Client: The target is the chloroplast ATP synthase epsilon chain from green plants.

Target sequence: MSLQIRIITPDRVVWKTEANELILPTSTGLMGVLKDHISSLTALEIGLLKVKQKNKWTPIALMGGFALVEKNTITILVNDAKKGEEINLQEAEQTLEKTKNELEIAESLKDQIEAKLAYKRAEICLKAAQEV

Starting minibinder: SELAKLLAEAQELLEAAKELKEGPLSKKDKRKIERKERKVKRLWRKIFRIMGKGGLSARDKRKLLRIARKLLKTARKIFRVLEKAAEAAAAAQ

Backbone model:
Amino acid sequence: MSLQIRIITPDRVVWKTEANELILPTSTGLMGVLKDHISSLTALEIGLLKVKQKNKWTPIALMGGFALVEKNTITILVNDAKKGEEINLQEAEQTLEKTKNELEIAESLKDQIEAKLAYKRAEICLKAAQEV
Amino acid sequence: SELAKLLAEAQELLEAAKELKEGPLSKKDKRKIERKERKVKRLWRKIFRIMGKGGLSARDKRKLLRIARKLLKTARKIFRVLEKAAEAAAAAQ
């Protein structure tokens, strides 16, 4: 495997591993990274990261952040990240429904923004759990 | 940690700002936001360079805190520009 992957928050290393390929949820769309990718620093959406190891894709929910691609090392710094396998599917479904209901009743601009972000985070967590 | 809290707050403001960018913006406001977004990228690049070192000294940690505070200040400026634009659009209705 030719890529070195580090997914970190300011407080911890979420996952340090090697991979053949990864797909980043960037602000401009999905970005596939293979070995010898050009150097870049890109913004990440609230979205699904996929990491390929030996023909298996591992889904990881990312809560926004940045990725530095430099040589064959990819460092992903995010506020939070959860592997799909660590997410309880029933809890993710319940959280999505709760946040959808809260978004529907949000009135102020502030409440609408907060509710929309909560809904997006819940949606990505569910997707990560489903794709395990 | 104080670093984690600063970076989390900054990132939350940047995500909230994205939700506000859907509205119309003057050319002046677009240019202002673009300049600040470039500063956000430069600040993140500095953070990555420091965190990529083997072992973080006390000096490195203090530098990260200074950069995180600048990032938060810049994120607040971006959000305020967009918030004022959204308030102005709402008042025109």
């Amino acid at each position: 495997m030719s890529l070195q992957i580090r997914i970190i928050t300011p407080d911890r290393v979420v996952w340090k591993t090697e991979a053949n390929e990864l797909i980043l949820p960037t602000s401009t769309g999905l970005m596939g990274v293979l070995k010898d990718h050009i150097s870049s620093l890109t913004a990440l959406e609230i979205g699904l990261l996929k990491v390929k190891q030996k023909n298996k894709w591992t889904p990881i929910a990312l809560m926004g952040g940045f990725a530095l691609v430099e040589k064959n090392t990819i460092t992903i710094l995010v506020n939070d990240a959860k592997k799909g396998e660590e997410i309880n599917l029933q809890e993710a479904e319940q959280t999505l429904e709760k946040t959808k209901n809260e978004l529907e009743i949000a009135e102020s601009l502030k409440d609408q923004i907060e509710a929309k972000l909560a809904y997006k985070r819940a949606e990505i967590c569910l997707k990560a759990a489903q794709e395990v | 940690s104080e670093l984690a809290k600063l970076l989390a707050e900054a990132q939350e403001l940047l995500e909230a700002a994205k939700e506000l960018k859907e509205g119309p913006l003057s050319k002046k406001d677009k240019r202002k936001i673009e300049r600040k977004e470039r500063k956000v990228k430069r600040l993140w690049r500095k953070i990555f360079r420091i965190m990529g070192k083997g072992g973080l000294s006390a000096r490195d940690k203090r530098k990260l805190l200074r950069i995180a505070r600048k990032l938060l200040k810049t994120a607040r400026k971006i959000f305020r520009v967009l918030e004022k634009a959204a308030e102005a659009a709402a008042a025109a209705q």

Consultant: All structures and effects on binding discussed here are computed predictions, not measurements.

Client: How does the replacement W44N alter the way the binder recognises the target?

Consultant: Predicted recognition worsens sharply. W44, in the binder's second helix, lies against the target's F66 and L77. With asparagine there, no reliable bound arrangement emerges. A short polar side chain probably cannot cover this hydrophobic patch, and W44 stays.

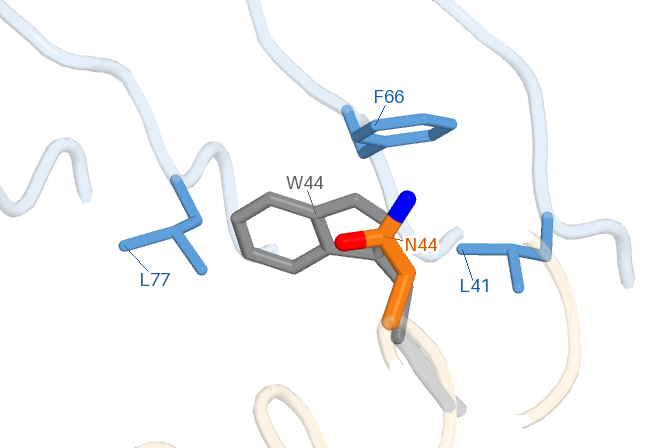
W44N beside target L41, F66 and L77, with the old side chain gray, the new one orange and the target's residues blue. Only one of the repeated predictions is pictured each time, with dashes for its possible hydrogen bonds; a bond that most other predictions lack is treated as absent in the text.

Client: Does K18T undermine what the starting design already does well?

Consultant: Yes, it is predicted to. K18, in the binder's first helix, forms a salt bridge with target E45, whereas threonine makes no lasting contact. Binder A4 also loses touch with target P10. Binder E15 no longer sits near the like-charged target E45, but that relief apparently fails to offset the losses, so lysine stays.

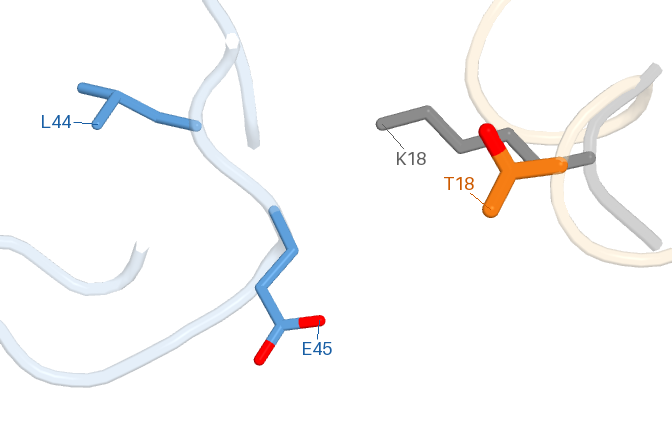
K18T with target L44 and E45.

Client: Would E19D make the binder better?

Consultant: Probably not; it looks worse. In the first helix, aspartate keeps glutamate's salt bridges to target K116 and K120, and binder E12 gains one to target R121. However, neighbouring binder L20 loses contact with target L109. The shorter side chain may hold its partners only at the expense of nearby packing. The replacement is dropped.

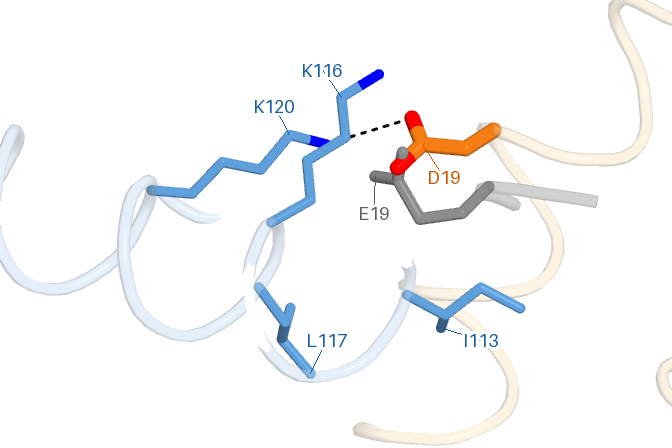
E19D with target I113, K116, L117 and K120.

Client: With W44R, does the binder become less sticky toward the target?

Consultant: No, it is predicted to be about equally sticky. Arginine still rests on target F66, though it loses tryptophan's contact with target L77. Its broad, flat guanidinium group may partly stand in for a ring. With no clear gain, the starting sequence remains the best design so far.

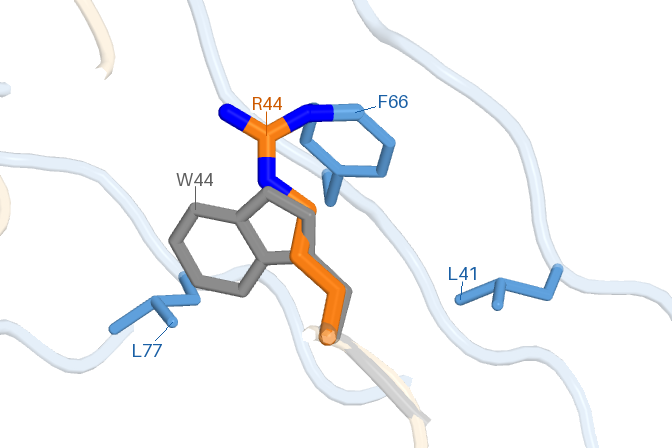
W44R with target L41, F66 and L77.

Client: Indicate whether A4L raises, lowers or preserves binding.

Consultant: It lowers predicted binding greatly. A4, early in the binder's first helix, nestles against target P10, and the leucine design cannot be placed on the target with confidence. The likely reading is that a bulkier side chain has no room here, although no dependable structure confirms a clash. Alanine stays.

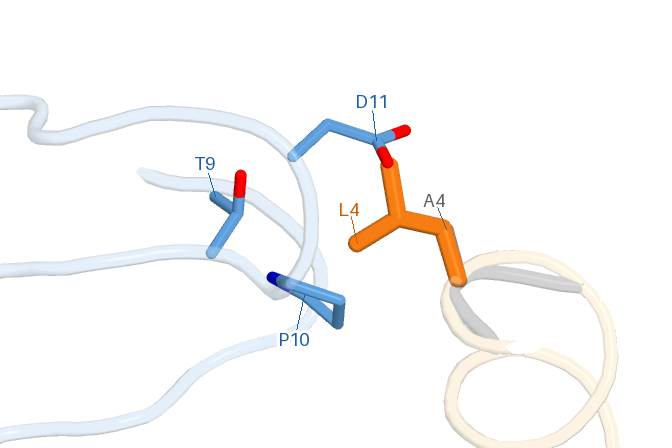
A4L, laid onto the earlier design's pose, with target T9, P10 and D11.

Client: How does E12F alter recognition of the target?

Consultant: Predicted recognition is essentially unchanged. In the starting design, E12 of the first helix has no consistent partner, while phenylalanine reaches target L117. The hydrophobic pairing is chemically sensible, but it brings no evident benefit and is not kept.

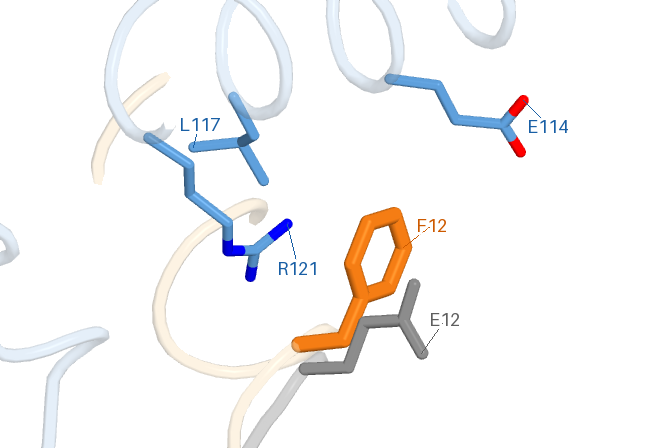
E12F with target E114, L117 and R121.

Client: Does L3Y undermine the best design so far?

Consultant: No, it builds on it, with a large predicted gain. L3, near the start of the binder's first helix, has no persistent contact, and tyrosine only grazes target P10, which hardly explains the result.

Elsewhere, binder A4 now meets target D11, binder E12 forms a salt bridge with target R121, and binder K18 hydrogen-bonds to the backbone of target L44. Binder S1 loses its hydrogen bond to target D11, and binder E15 is no longer close to the negative charge of target E45. The benefit may therefore come from a better seating of the whole helix. L3Y is carried forward.

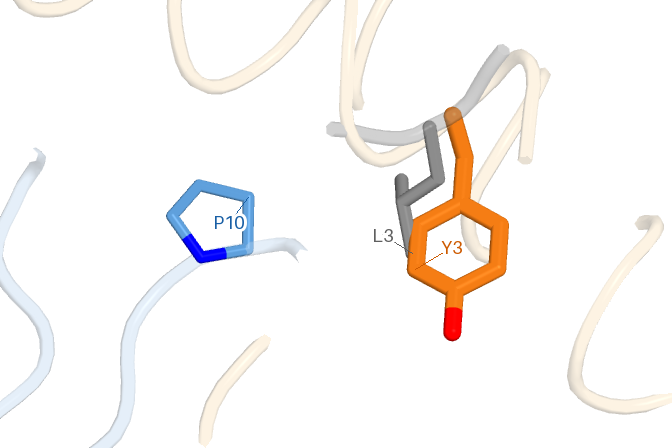
L3Y with target P10.

Client: Would adding L20Q make the binder better?

Consultant: Probably not; it looks far worse. L20, late in the binder's first helix, presses against L109 and I113 on a target helix. Glutamine retains only the contact with I113. These greasy side chains presumably offer a polar amide little in return for the water it sheds, and leucine stays.

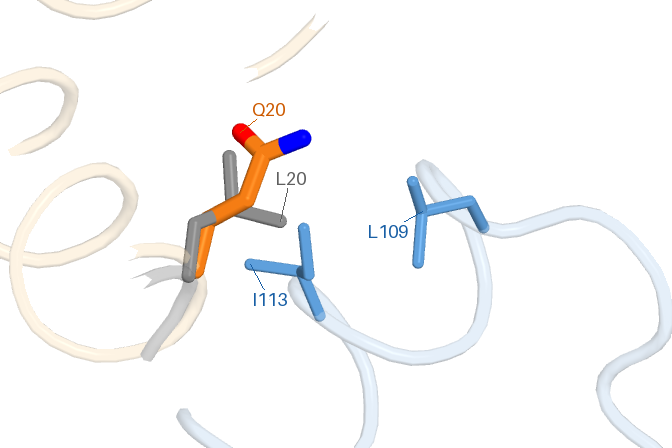
L20Q with target L109 and I113.

Client: Does V40I leave the binder less sticky?

Consultant: No, its modelled stickiness is about the same. V40, in the binder's second helix, just brushes target F66, and the larger isoleucine makes fuller contact. Binder W44 and F48 already lie against that ring, which may be why more coverage adds little. Valine stays.

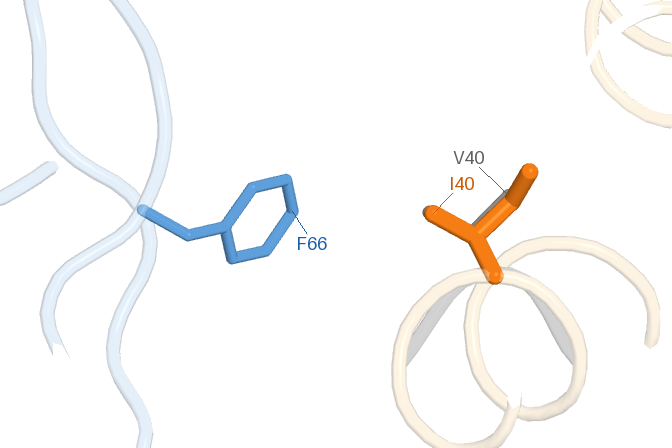
V40I with target F66.

Client: Does A8Y raise, lower or preserve binding?

Consultant: It raises predicted binding. A8, in the binder's first helix, offers just a backbone hydrogen bond to target N79. Tyrosine keeps that bond, lies across target T9, P10, D11 and N79, and hydrogen-bonds to T9 and D11. A ring tipped with a hydroxyl seems well suited to these loops, where a proline sits among polar groups. The best design so far becomes L3Y+A8Y.

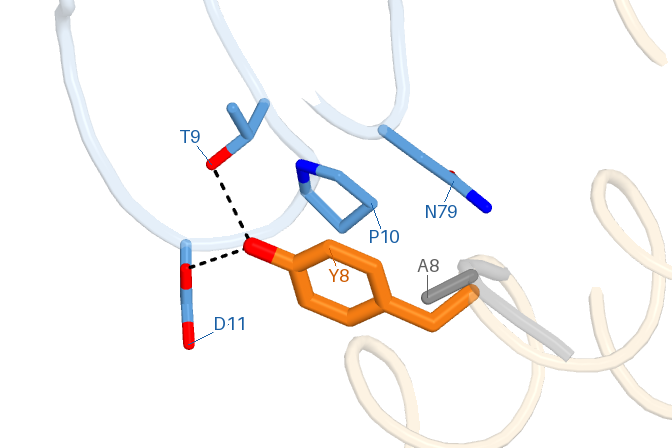
A8Y with target T9, P10, D11 and N79.

Client: How does Y3S change the way the binder recognises the target?

Consultant: Recognition is predicted to stay much the same. Tyrosine's glancing contact with target P10 disappears, and serine finds no regular partner. With binder Y8 present, the ring at position 3 thus appears dispensable, which fits an indirect origin for the earlier gain. Serine offers no advantage, so Y3 remains.

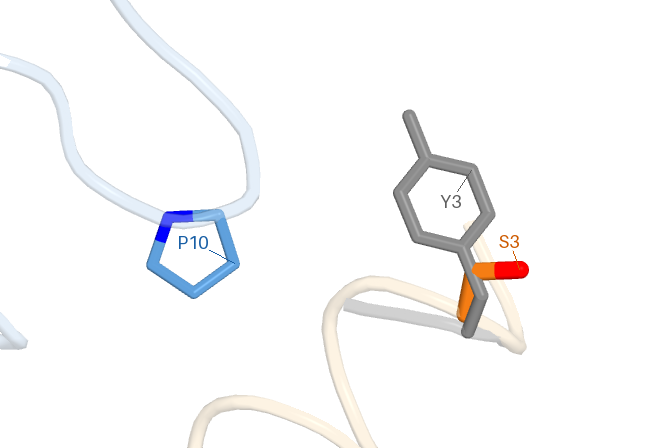
Y3S with target P10.

Client: Does A86E undermine what the best design so far does well?

Consultant: No, it keeps pace in the predictions. A86, in the binder's third helix, scarcely reaches target L109, while glutamate rests against it. Leucine has nothing to offer the new charge, so the added contact may be worth little. The replacement is not taken up.

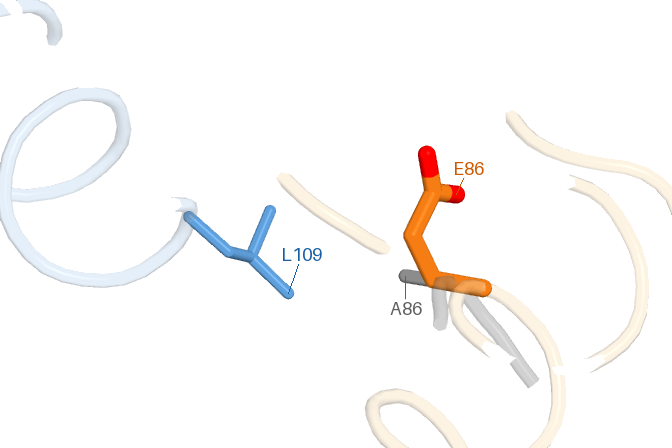
A86E with target L109.

Client: Would E15Q improve the binder?

Consultant: Probably not; it looks unchanged. E15, in the binder's first helix, sits against target G64 and L117. Glutamine keeps the L117 contact and hydrogen-bonds to target R121 and the backbone of target M63, while binder M51 picks up target L77. New hydrogen bonds often merely replace bonds to water, which could explain the even result. E15 stays.

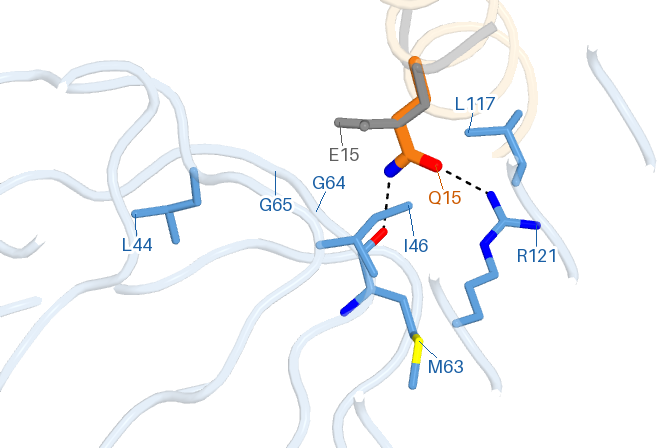
E15Q with target residues including M63, G64, L117 and R121.

Client: With W44Y, does the binder lose stickiness toward the target?

Consultant: No, it is predicted to become stickier. Tyrosine preserves tryptophan's contacts with target F66 and L77 and adds target L41, suggesting that its ring fits this hydrophobic sheet surface better.

Other shifts may contribute. Binder E15 gains a hydrogen bond to the backbone of target G65, and the backbone of binder M51 gains one to target R6. Packing is lost between binder Q11 and target N79, and between binder E15 and target L117. The best design so far is now L3Y+A8Y+W44Y.

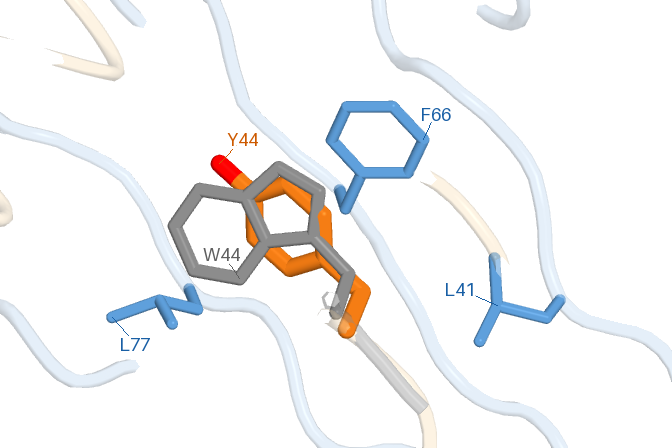
W44Y with target L41, F66 and L77.

Client: Indicate whether K18N raises, lowers or preserves binding.

Consultant: It preserves predicted binding. Lysine's hydrogen bond to the backbone of target L44 goes, and asparagine makes no stable contact in its place. The earlier K18T removes a salt bridge to target E45 that the best design so far already lacks, so there may now be less to lose. The two replacements also differ chemically, which leaves that explanation tentative. K18 stays.

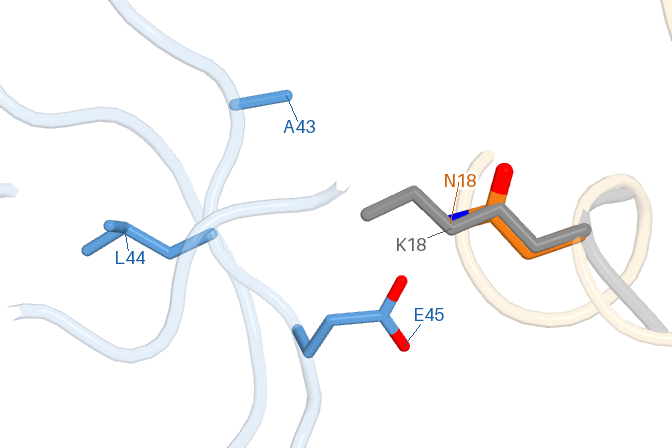
K18N with target A43, L44 and E45.

Client: What does F48M do to recognition?

Consultant: Computed recognition is about the same. F48, in the binder's second helix, spans target L41, F66, A67, L68, T75 and L77. Methionine covers nearly the same surface, exchanging L41 for I76. In the binder's first helix, Q11 and E15 trade hydrogen bonds for packing, and A4 loses target D11. A flexible hydrophobic chain apparently serves as well as the ring, but F48 is retained.

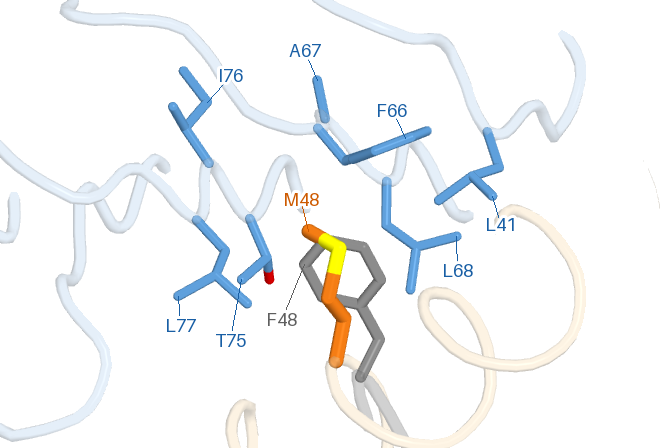
F48M with target L41, F66, A67, L68, T75, I76 and L77.

Client: Does E19Q undermine the best design so far?

Consultant: No, it is expected to keep pace. The salt bridge from binder E19 to target K120 becomes a hydrogen bond. Packing against target L117 and K120 persists, with I113 replacing K116. Since the shorter aspartate fares worse in the starting design, reach seems to matter more than charge here. Glutamate stays.

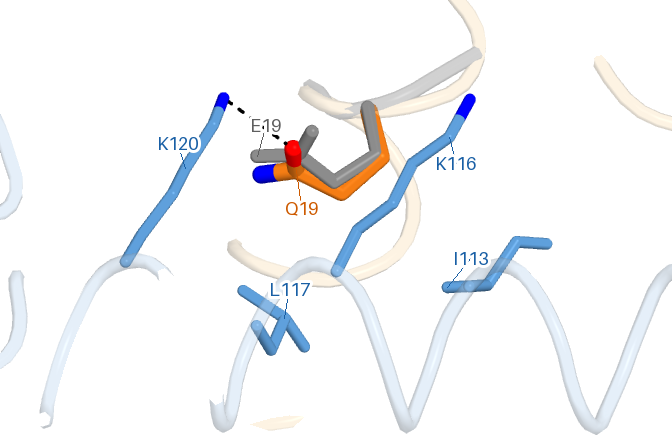
E19Q with target I113, K116, L117 and K120.

Client: Would Y44K make the binder better?

Consultant: Probably not; it looks far worse. Binder Y44 covers target L41, F66 and L77, while the lysine design yields no trustworthy complex. Positive charge alone is an unlikely cause, since arginine is tolerated in the starting design. More plausibly, the patch needs a side chain that is both large and flat, and lysine is too slender and asparagine too short. Tyrosine stays.

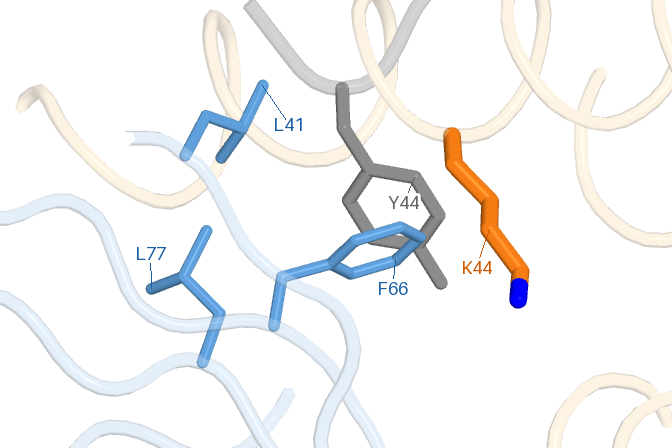
Y44K with target L41, F66 and L77.

Client: Which design is best overall?

Consultant: L3Y+A8Y+W44Y, which has a confidently modelled interface and is predicted to bind far better than the start.

Final sequence: SEYAKLLYEAQELLEAAKELKEGPLSKKDKRKIERKERKVKRLYRKIFRIMGKGGLSARDKRKLLRIARKLLKTARKIFRVLEKAAEAAAAAQ

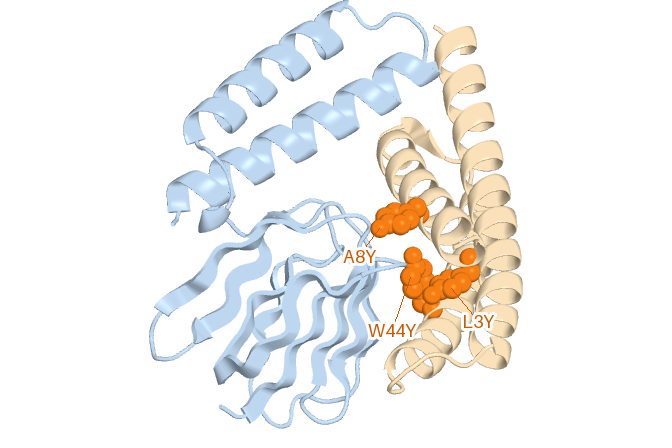
The whole final complex, with the target pale blue, the binder pale orange and the side chains of L3Y+A8Y+W44Y as orange spheres.

Client: What does this target want from a binder?

Consultant: The predictions favor broad coverage of the target's hydrophobic strands around L41, F66 and L77. Binder position 44 does best with tyrosine among the residues tried, and position 48 accepts phenylalanine or methionine.

At the target's P10 loop, they favor a small alanine at binder position 4 and a tyrosine at 8 that both packs and hydrogen-bonds. Position 3 benefits from exchanging leucine for tyrosine, although serine does as well once Y8 is present.

Along the target's helix, they favor leucine at binder position 20, facing target L109 and I113, and the reach of glutamate or glutamine at 19, facing target K120. Extra contacts from binder positions 12, 15, 40 and 86 bring no clear predicted gain.

The choices to avoid in the binder are a bulky leucine at 4, a short aspartate at 19, a polar glutamine at 20, asparagine or lysine at 44, and threonine at 18 where lysine pairs with target E45.